# Mutating a nanobody against a TonB C-terminal domain-containing protein

The target is a TonB C-terminal domain-containing protein from Lewinellaceae.

Target sequence: MRSLFYVLFTFFIASLSLFGQTDPILEEVDQMPLYKAVCGDGEDPKFCADRAMLQYVYSSIVYPKQAVAKEAEGMVVISFVVEKNGMISNPTIYRDQVGYGAGEEVLRIVRAMNDNNPSWKPGIHEGKPVRVEYKLPVKFKLS

Starting nanobody, numbered sequentially along the chain: EVQLVESGGGVVQPGGSLRLSCVASRITYNPLLMAWYRQTPGNQRDWLATIFLNGQPFYADSVKGRFTVSRDNAKNTVYLQMNSLRPEDTALYYCRDVYSDYWGQGTLVTVSS

Folding the sequences together gives this model.
């Protein structure tokens, strides 16, 4: 009984790992992933989604005190994968012009996108949901 | 497209106070970053304060301790409370939606005896 349970559990895990690791990550697709938002009638879906995503980021962000003290400004770019189910994976600091914890602060905010239901509509390529690399730029500006 | 309208400017004596308002309209969302600037004739606009969507404020050294920026997202309004005003604070005061780079038309503040 114990051995049969381990075999079934192992098979299930192996199946999930195989599917997730073999699919390509695309950069440009027919329909790019969009952050989920409630949009007005006739509003451009991309503009609406991008605004909602940035509203989430800037409502959450804490400008690091060390960055403020050094008057450090610039762009932080976080790279991540929008998965076929709209969850994100592999968030990474792609560029950090600010330093002093700014990259890590944006990374924290991006990771939190998975805390509830999927925050993204997945990318669509050739009529199918696909894995898409997304780069999120966040501006740190004091003046 | 956002429209920004400043108000609350006027004439005040040295040492006095004023509260400026900036109402953002023609949009259904709150601006991400709002800032206050001032300008005297023949000069560039001087940055005074910035406020993030979450209310986190930042100040230029020249006004730190005298000016306070705040925002009310329910009214889509940003405020600049100016205390201990000096004659050199006389200027045209502008608000700016920093992310979209839209400016208001300005409100005049005159500090004189």
């Amino acid at each position: 009984m114990r051995s049969l349970f381990y075999v079934l559990f192992t098979f299930f895990i192996a199946s999930l790992s195989l599917f997730g690791q073999t699919d390509p990550i695309l950069e440009e697709v027919d329909q790019m992933p969009l952050y989920k938002a409630v949009c007005g009638d006739g509003e451009d879906p991309k503009f609406c989604a991008d605004r909602a995503m940035l509203q989430y980021v800037y409502s959450s962000i804490v400008y690091p005190k060390q960055a403020v003290a050094k008057e450090a400004e610039g762009m932080v770019v976080i790279s991540f994968v929008v998965e076929k189910n709209g969850m994100i994976s592999n968030p990474t600091i792609y560029r950090d012009q600010v330093g002093y914890g700014a990259g890590e602060e944006v990374l924290r905010i991006v990771r939190a996108m998975n805390d509830n239901n999927p925050s993204w509509k997945p990318g669509i390529h050739e009529g199918k949901p696909v894995r898409v690399e997304y780069k999120l730029p966040v501006k740190f500006k004091l003046s | 497209e956002v429209q920004l309208v400043e108000s609350g400017g006027g004439v005040v004596q040295p040492g006095g106070s004023l509260r400026l308002s900036c109402v953002a309209s023609r949009i259904t969302y709150n601006p991400l970053l709002m800032a206050w600037y001032r300008q005297t004739p023949g000069n560039q606009r001087d940055w005074l304060a910035t406020i993030f969507l979450n209310g986190q404020p930042f100040y230029a050294d020249s006004v730190k301790g005298r000016f306070t920026v705040s925002r009310d997202n329910a009214k889509n309004t940003v405020y600049l409370q100016m205390n201990s005003l000096r004659p050199e604070d006389t200027a045209l005061y502008y608000c700016r939606d920093v992310y979209s780079d839209y400016w208001g038309q300005g409100t005049l503040v005159t500090v004189s005896s």

All structures and outcomes here are computed predictions, not experimental measurements.

## R96T

The model suggests that R96T leaves affinity far lower than before. The binder's Arg96, in CDR3, sits near the target's Lys141, so threonine ought to relieve a repulsion between like charges. Yet the variant cannot be placed reliably on the target. The contacts do not explain this, and the starting design remains the incumbent.

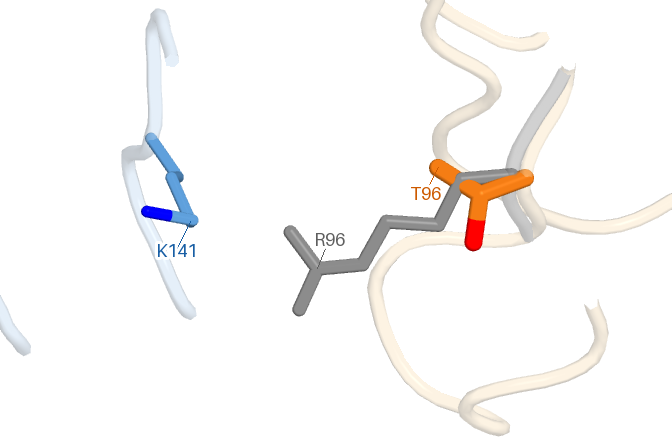
R96T laid onto the earlier pose near Lys141, with the old side chain gray, the new one orange and target residues blue. Dashes in these pictures mark polar contacts in a single prediction; some don't hold up in repeat predictions, and the text doesn't count them.

## Y29F

The Y29F change seems to hurt predicted binding badly. Tyr29, in the binder's CDR1, rests against the target's helical Arg51. Phenylalanine keeps the ring but leaves the binding mode uncertain. The missing hydroxyl may matter, although it has no identified hydrogen-bond partner on the target.

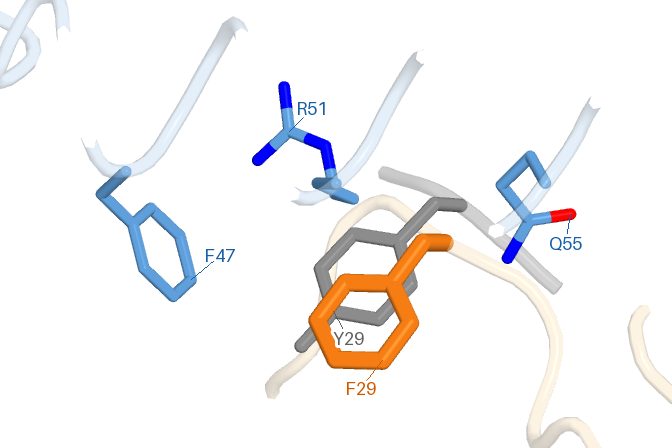
Y29F with the target's Phe47, Arg51 and Gln55.

## Q56S

Variant Q56S, scored against the target, shows a large loss in predicted affinity. The binder's Gln56, in CDR2, lies against the target's loop residue Tyr63 and hydrogen-bonds to its backbone. Serine is also polar but probably too short to do either job, and no dependable arrangement emerges.

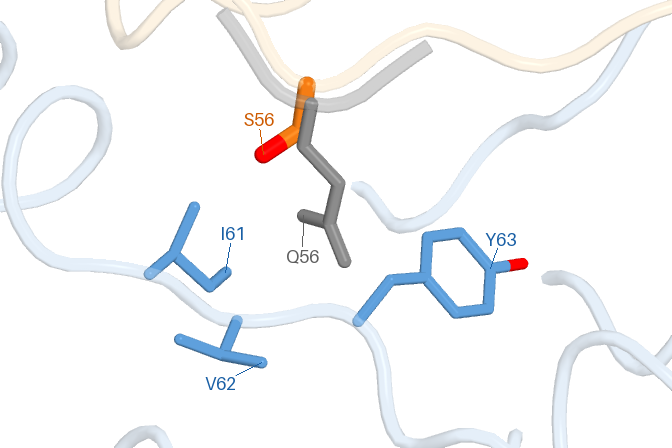
Q56S with the target's Ile61, Val62 and Tyr63.

## N30P

With N30P, modelled binding comes out much weaker than for the incumbent. Asn30 of CDR1 uses its backbone to hydrogen-bond with the target's Gln55. Proline removes the amide hydrogen and restricts the main chain, either of which could disturb that bond and explain why the complex becomes poorly defined.

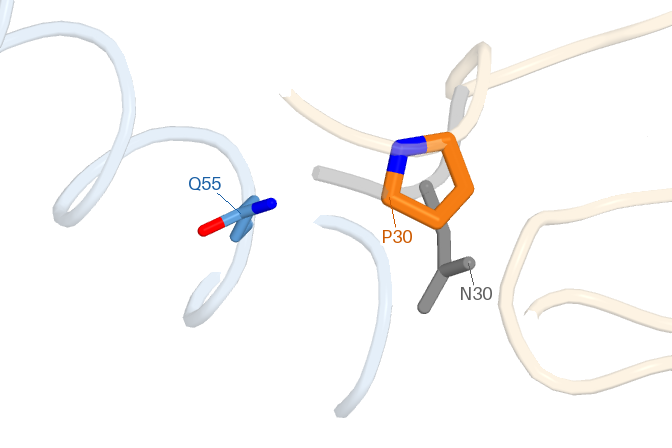
N30P with the target's Gln55.

## F52Y

F52Y is expected to strengthen the complex greatly. The binder's Phe52, in CDR2, nestles against the target's Tyr58, Ile61 and Tyr63, where a helix gives way to a loop. Tyrosine keeps all three contacts and adds a hydrogen bond to the backbone of the target's Lys141. The hydroxyl probably accounts for the gain, tying a well-seated ring to the target's C-terminal segment. This variant becomes the incumbent.

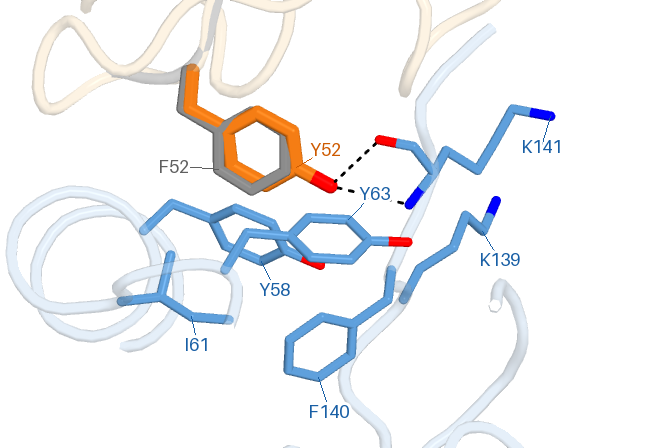
F52Y with the target's Tyr58, Ile61, Tyr63, Lys139, Phe140 and Lys141.

## L33P

The model suggests that L33P, made on the F52Y background, lowers affinity sharply. Leu33, in CDR1, leans on the target's Tyr58. With proline, the nanobody finds no convincing position. Proline is nonpolar too, but it likely offers the aromatic ring less surface while constraining the binder's backbone.

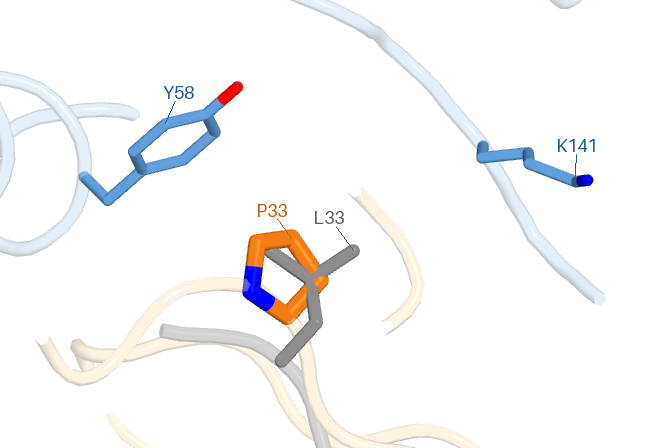
L33P with the target's Tyr58 and Lys141.

## T50F

The T50F change seems very damaging to predicted binding. Thr50, in CDR2, hydrogen-bonds to the backbone of Leu142, near the target's C terminus. Phenylalanine has no hydroxyl to offer and is much bulkier. A lost bond, crowding or both could explain why the model cannot settle on a complex.

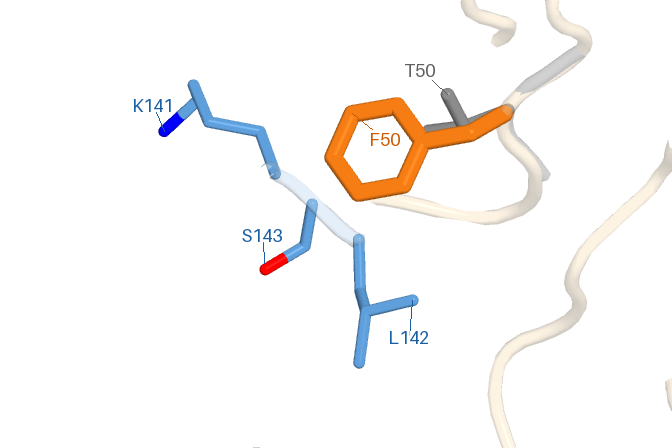
T50F laid onto the earlier pose beside the target's Lys141, Leu142 and Ser143.

## L53K

Variant L53K shows a steep drop in computed affinity. The binder's Leu53, in CDR2, covers Gln55, Tyr58 and Ser59 on the target's helix. Lysine trades a compact, branched hydrocarbon for a flexible chain with a charged tip, presumably a poor match for this uncharged patch. Its placement on the target is unresolved.

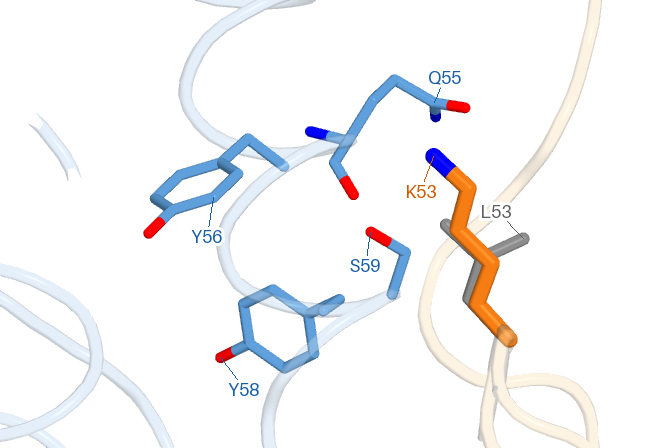
L53K laid onto the earlier pose beside the target's Gln55, Tyr56, Tyr58 and Ser59.

## L33I

With L33I, predicted binding comes out stronger than for the incumbent. Isoleucine touches the target's Tyr58 just as leucine does, while elsewhere in CDR1, Tyr29 picks up a contact with the target's Phe47. Branching closer to the backbone may seat the loop better while preserving the hydrophobic reach that proline lacks. The new incumbent carries L33I/F52Y.

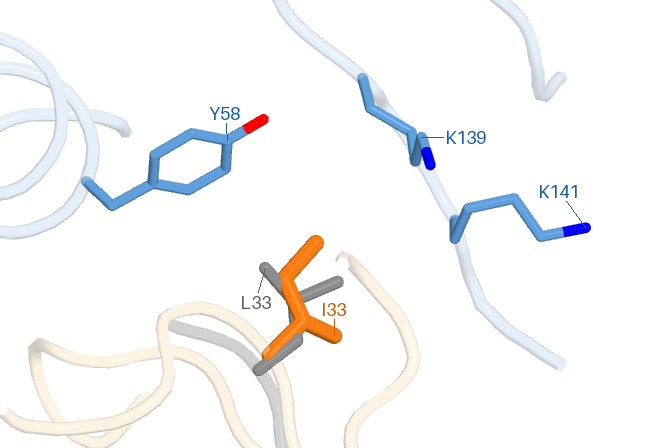
L33I with the target's Tyr58, Lys139 and Lys141.

## T50E

T50E is expected to weaken the complex severely. In the incumbent, the binder's Thr50 both touches the target's Leu142 and hydrogen-bonds to its backbone. Glutamate brings extra length and a charge to that hydrophobic neighbor, and no reliable binding mode survives. Together with T50F, this suggests that the site suits a small, neutral side chain with a hydroxyl.

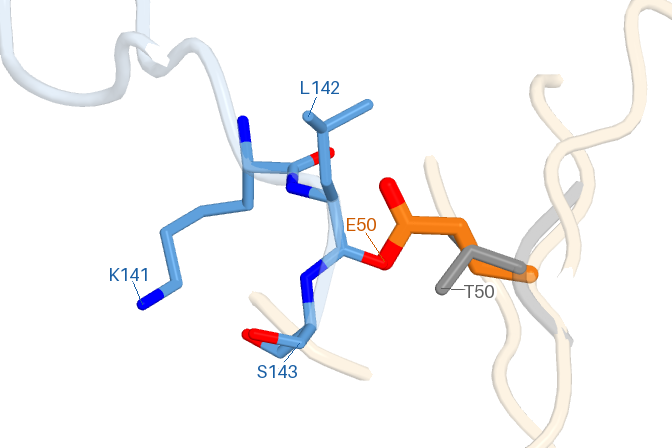
T50E laid onto the earlier pose beside the target's Lys141, Leu142 and Ser143.

## F58Y

The model suggests that F58Y leaves affinity far below the incumbent's. The binder's Phe58, in CDR2, sits among the target's Tyr63, Val68 and Leu142, and with tyrosine the docking becomes doubtful. The same substitution finds a backbone partner at binder position 52, but here the hydroxyl may be pushed into a hydrophobic cluster with nothing to bond to.

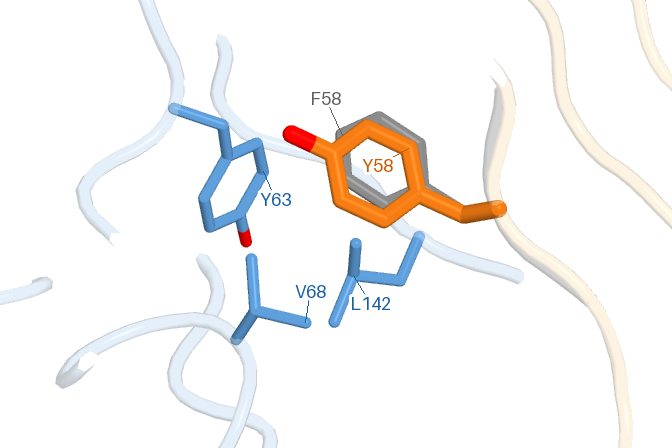
F58Y laid onto the earlier pose beside the target's Tyr63, Val68 and Leu142.

## Y29R

The Y29R change seems to hurt modelled binding heavily. The binder's Tyr29 now lies against both Phe47 and Arg51 of the target. Arginine holds no consistent contact, and the nanobody shifts to a different position. Losing the ring is a plausible cause, perhaps compounded by putting a positive charge beside Arg51.

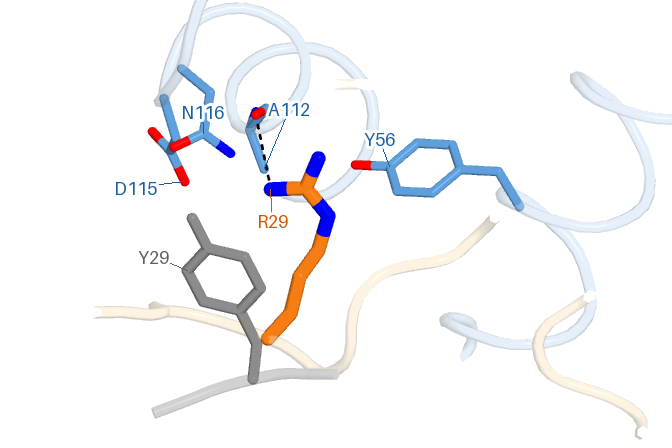
Y29R, with the old binder laid onto the new pose and the target's Tyr56, Ala112, Asp115 and Asn116 drawn.

## L53P

Variant L53P suffers a large loss in predicted affinity. Of the three target residues that the binder's Leu53 covers, proline retains Tyr58 but gives up Gln55 and Ser59. The neighboring Asn54 in CDR2 also loses its contact with Ser59. Taken with L53K, this suggests that the position needs both hydrophobic character and enough length to span the helix face.

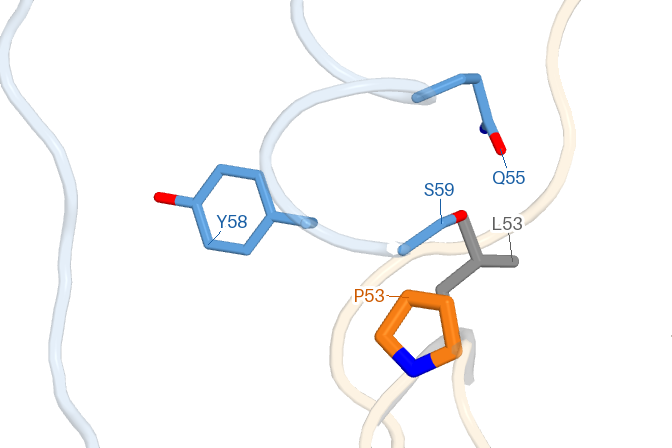
L53P with the target's Gln55, Tyr58 and Ser59.

## L32M

With L32M, computed binding comes out far weaker than for the incumbent. Leu32, in CDR1, fits against Leu54, Gln55 and Tyr58 on the target's helix. Methionine is similarly hydrophobic, yet the variant has no well-defined orientation. Leucine's branched shape may be what matters, though the contacts alone do not account for so large an effect.

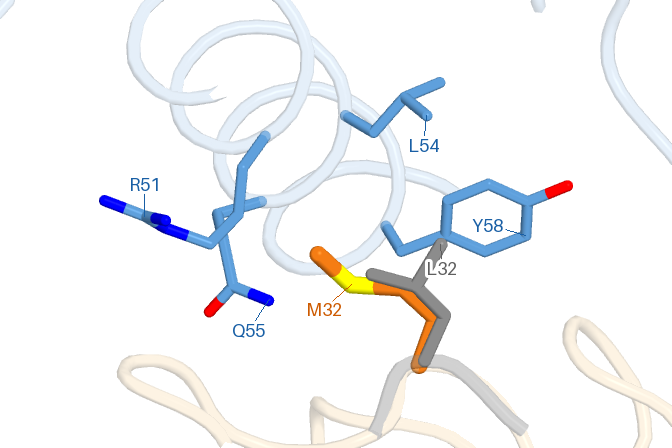
L32M laid onto the earlier pose beside the target's Arg51, Leu54, Gln55 and Tyr58.

## Y29Q

Y29Q is expected to weaken the complex substantially. Glutamine is polar and neutral but offers the target's Phe47 and Arg51 no aromatic face, and the model cannot place the variant with confidence. Since phenylalanine and arginine also fare poorly, the binder seems to need tyrosine's ring and hydroxyl together here.

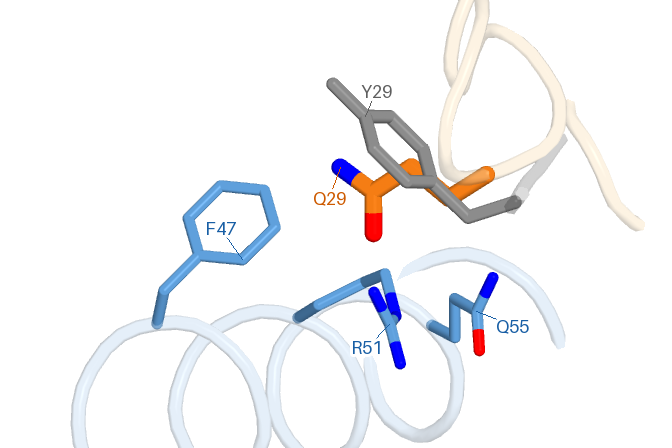
Y29Q with the target's Phe47, Arg51 and Gln55.

## The resulting design

The best design overall is L33I/F52Y. It is predicted to bind far better than the starting nanobody, with a confidently modelled interface.

Final sequence: EVQLVESGGGVVQPGGSLRLSCVASRITYNPLIMAWYRQTPGNQRDWLATIYLNGQPFYADSVKGRFTVSRDNAKNTVYLQMNSLRPEDTALYYCRDVYSDYWGQGTLVTVSS

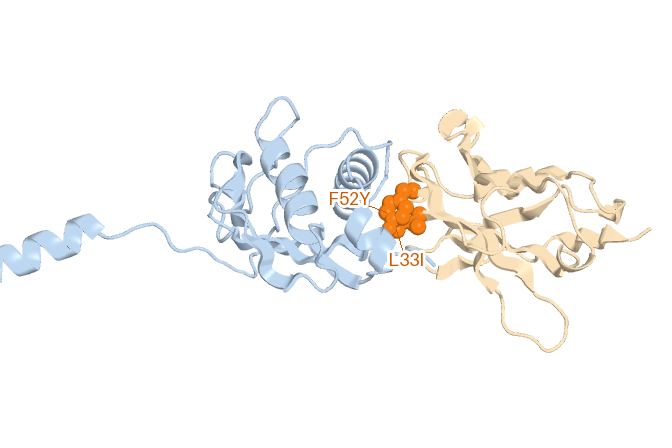
The whole final complex, with the target pale blue, the binder pale orange and the side chains that differ from the start as orange spheres.

## What this target wants from a binder

Along the target's helix, the predictions favor closely fitted hydrophobic and aromatic side chains. The target's Tyr58 is the hub, contacted by the binder's Leu32, Ile33, Tyr52, Leu53 and Tyr99. Branched aliphatic residues do best at binder positions 32, 33 and 53, while Tyr29 suits the target's Phe47 and Arg51. The binder's Phe58 supplies a nonpolar ring for the cluster formed by the target's Tyr63, Val68 and Leu142.

Along the target's loops, the predictions favor neutral polar groups that reach the backbone. In the final model, the binder's Tyr52 bonds to Lys141, its Thr50 and framework Trp47 to Leu142, its Asn54 to Ile61, and its Gln56 to Ile61 and Tyr63. The binder's own backbone adds bonds from Asn30 to the target's Gln55 and from Tyr99 to Lys139. Trp47, Asn54 and Tyr99 are never mutated, so their importance is inferred from contacts alone.

The predictions argue against proline at binder positions 30, 33 and 53, charge at 29, 50 and 53, bulk at 50, and shortening Gln56. They also disfavor trading Arg96 for threonine, despite the apparent repulsion. Even conservative changes need care: methionine at 32 and phenylalanine at 29 fare poorly, and an added hydroxyl is favored at 52, where it finds a partner, but not at 58.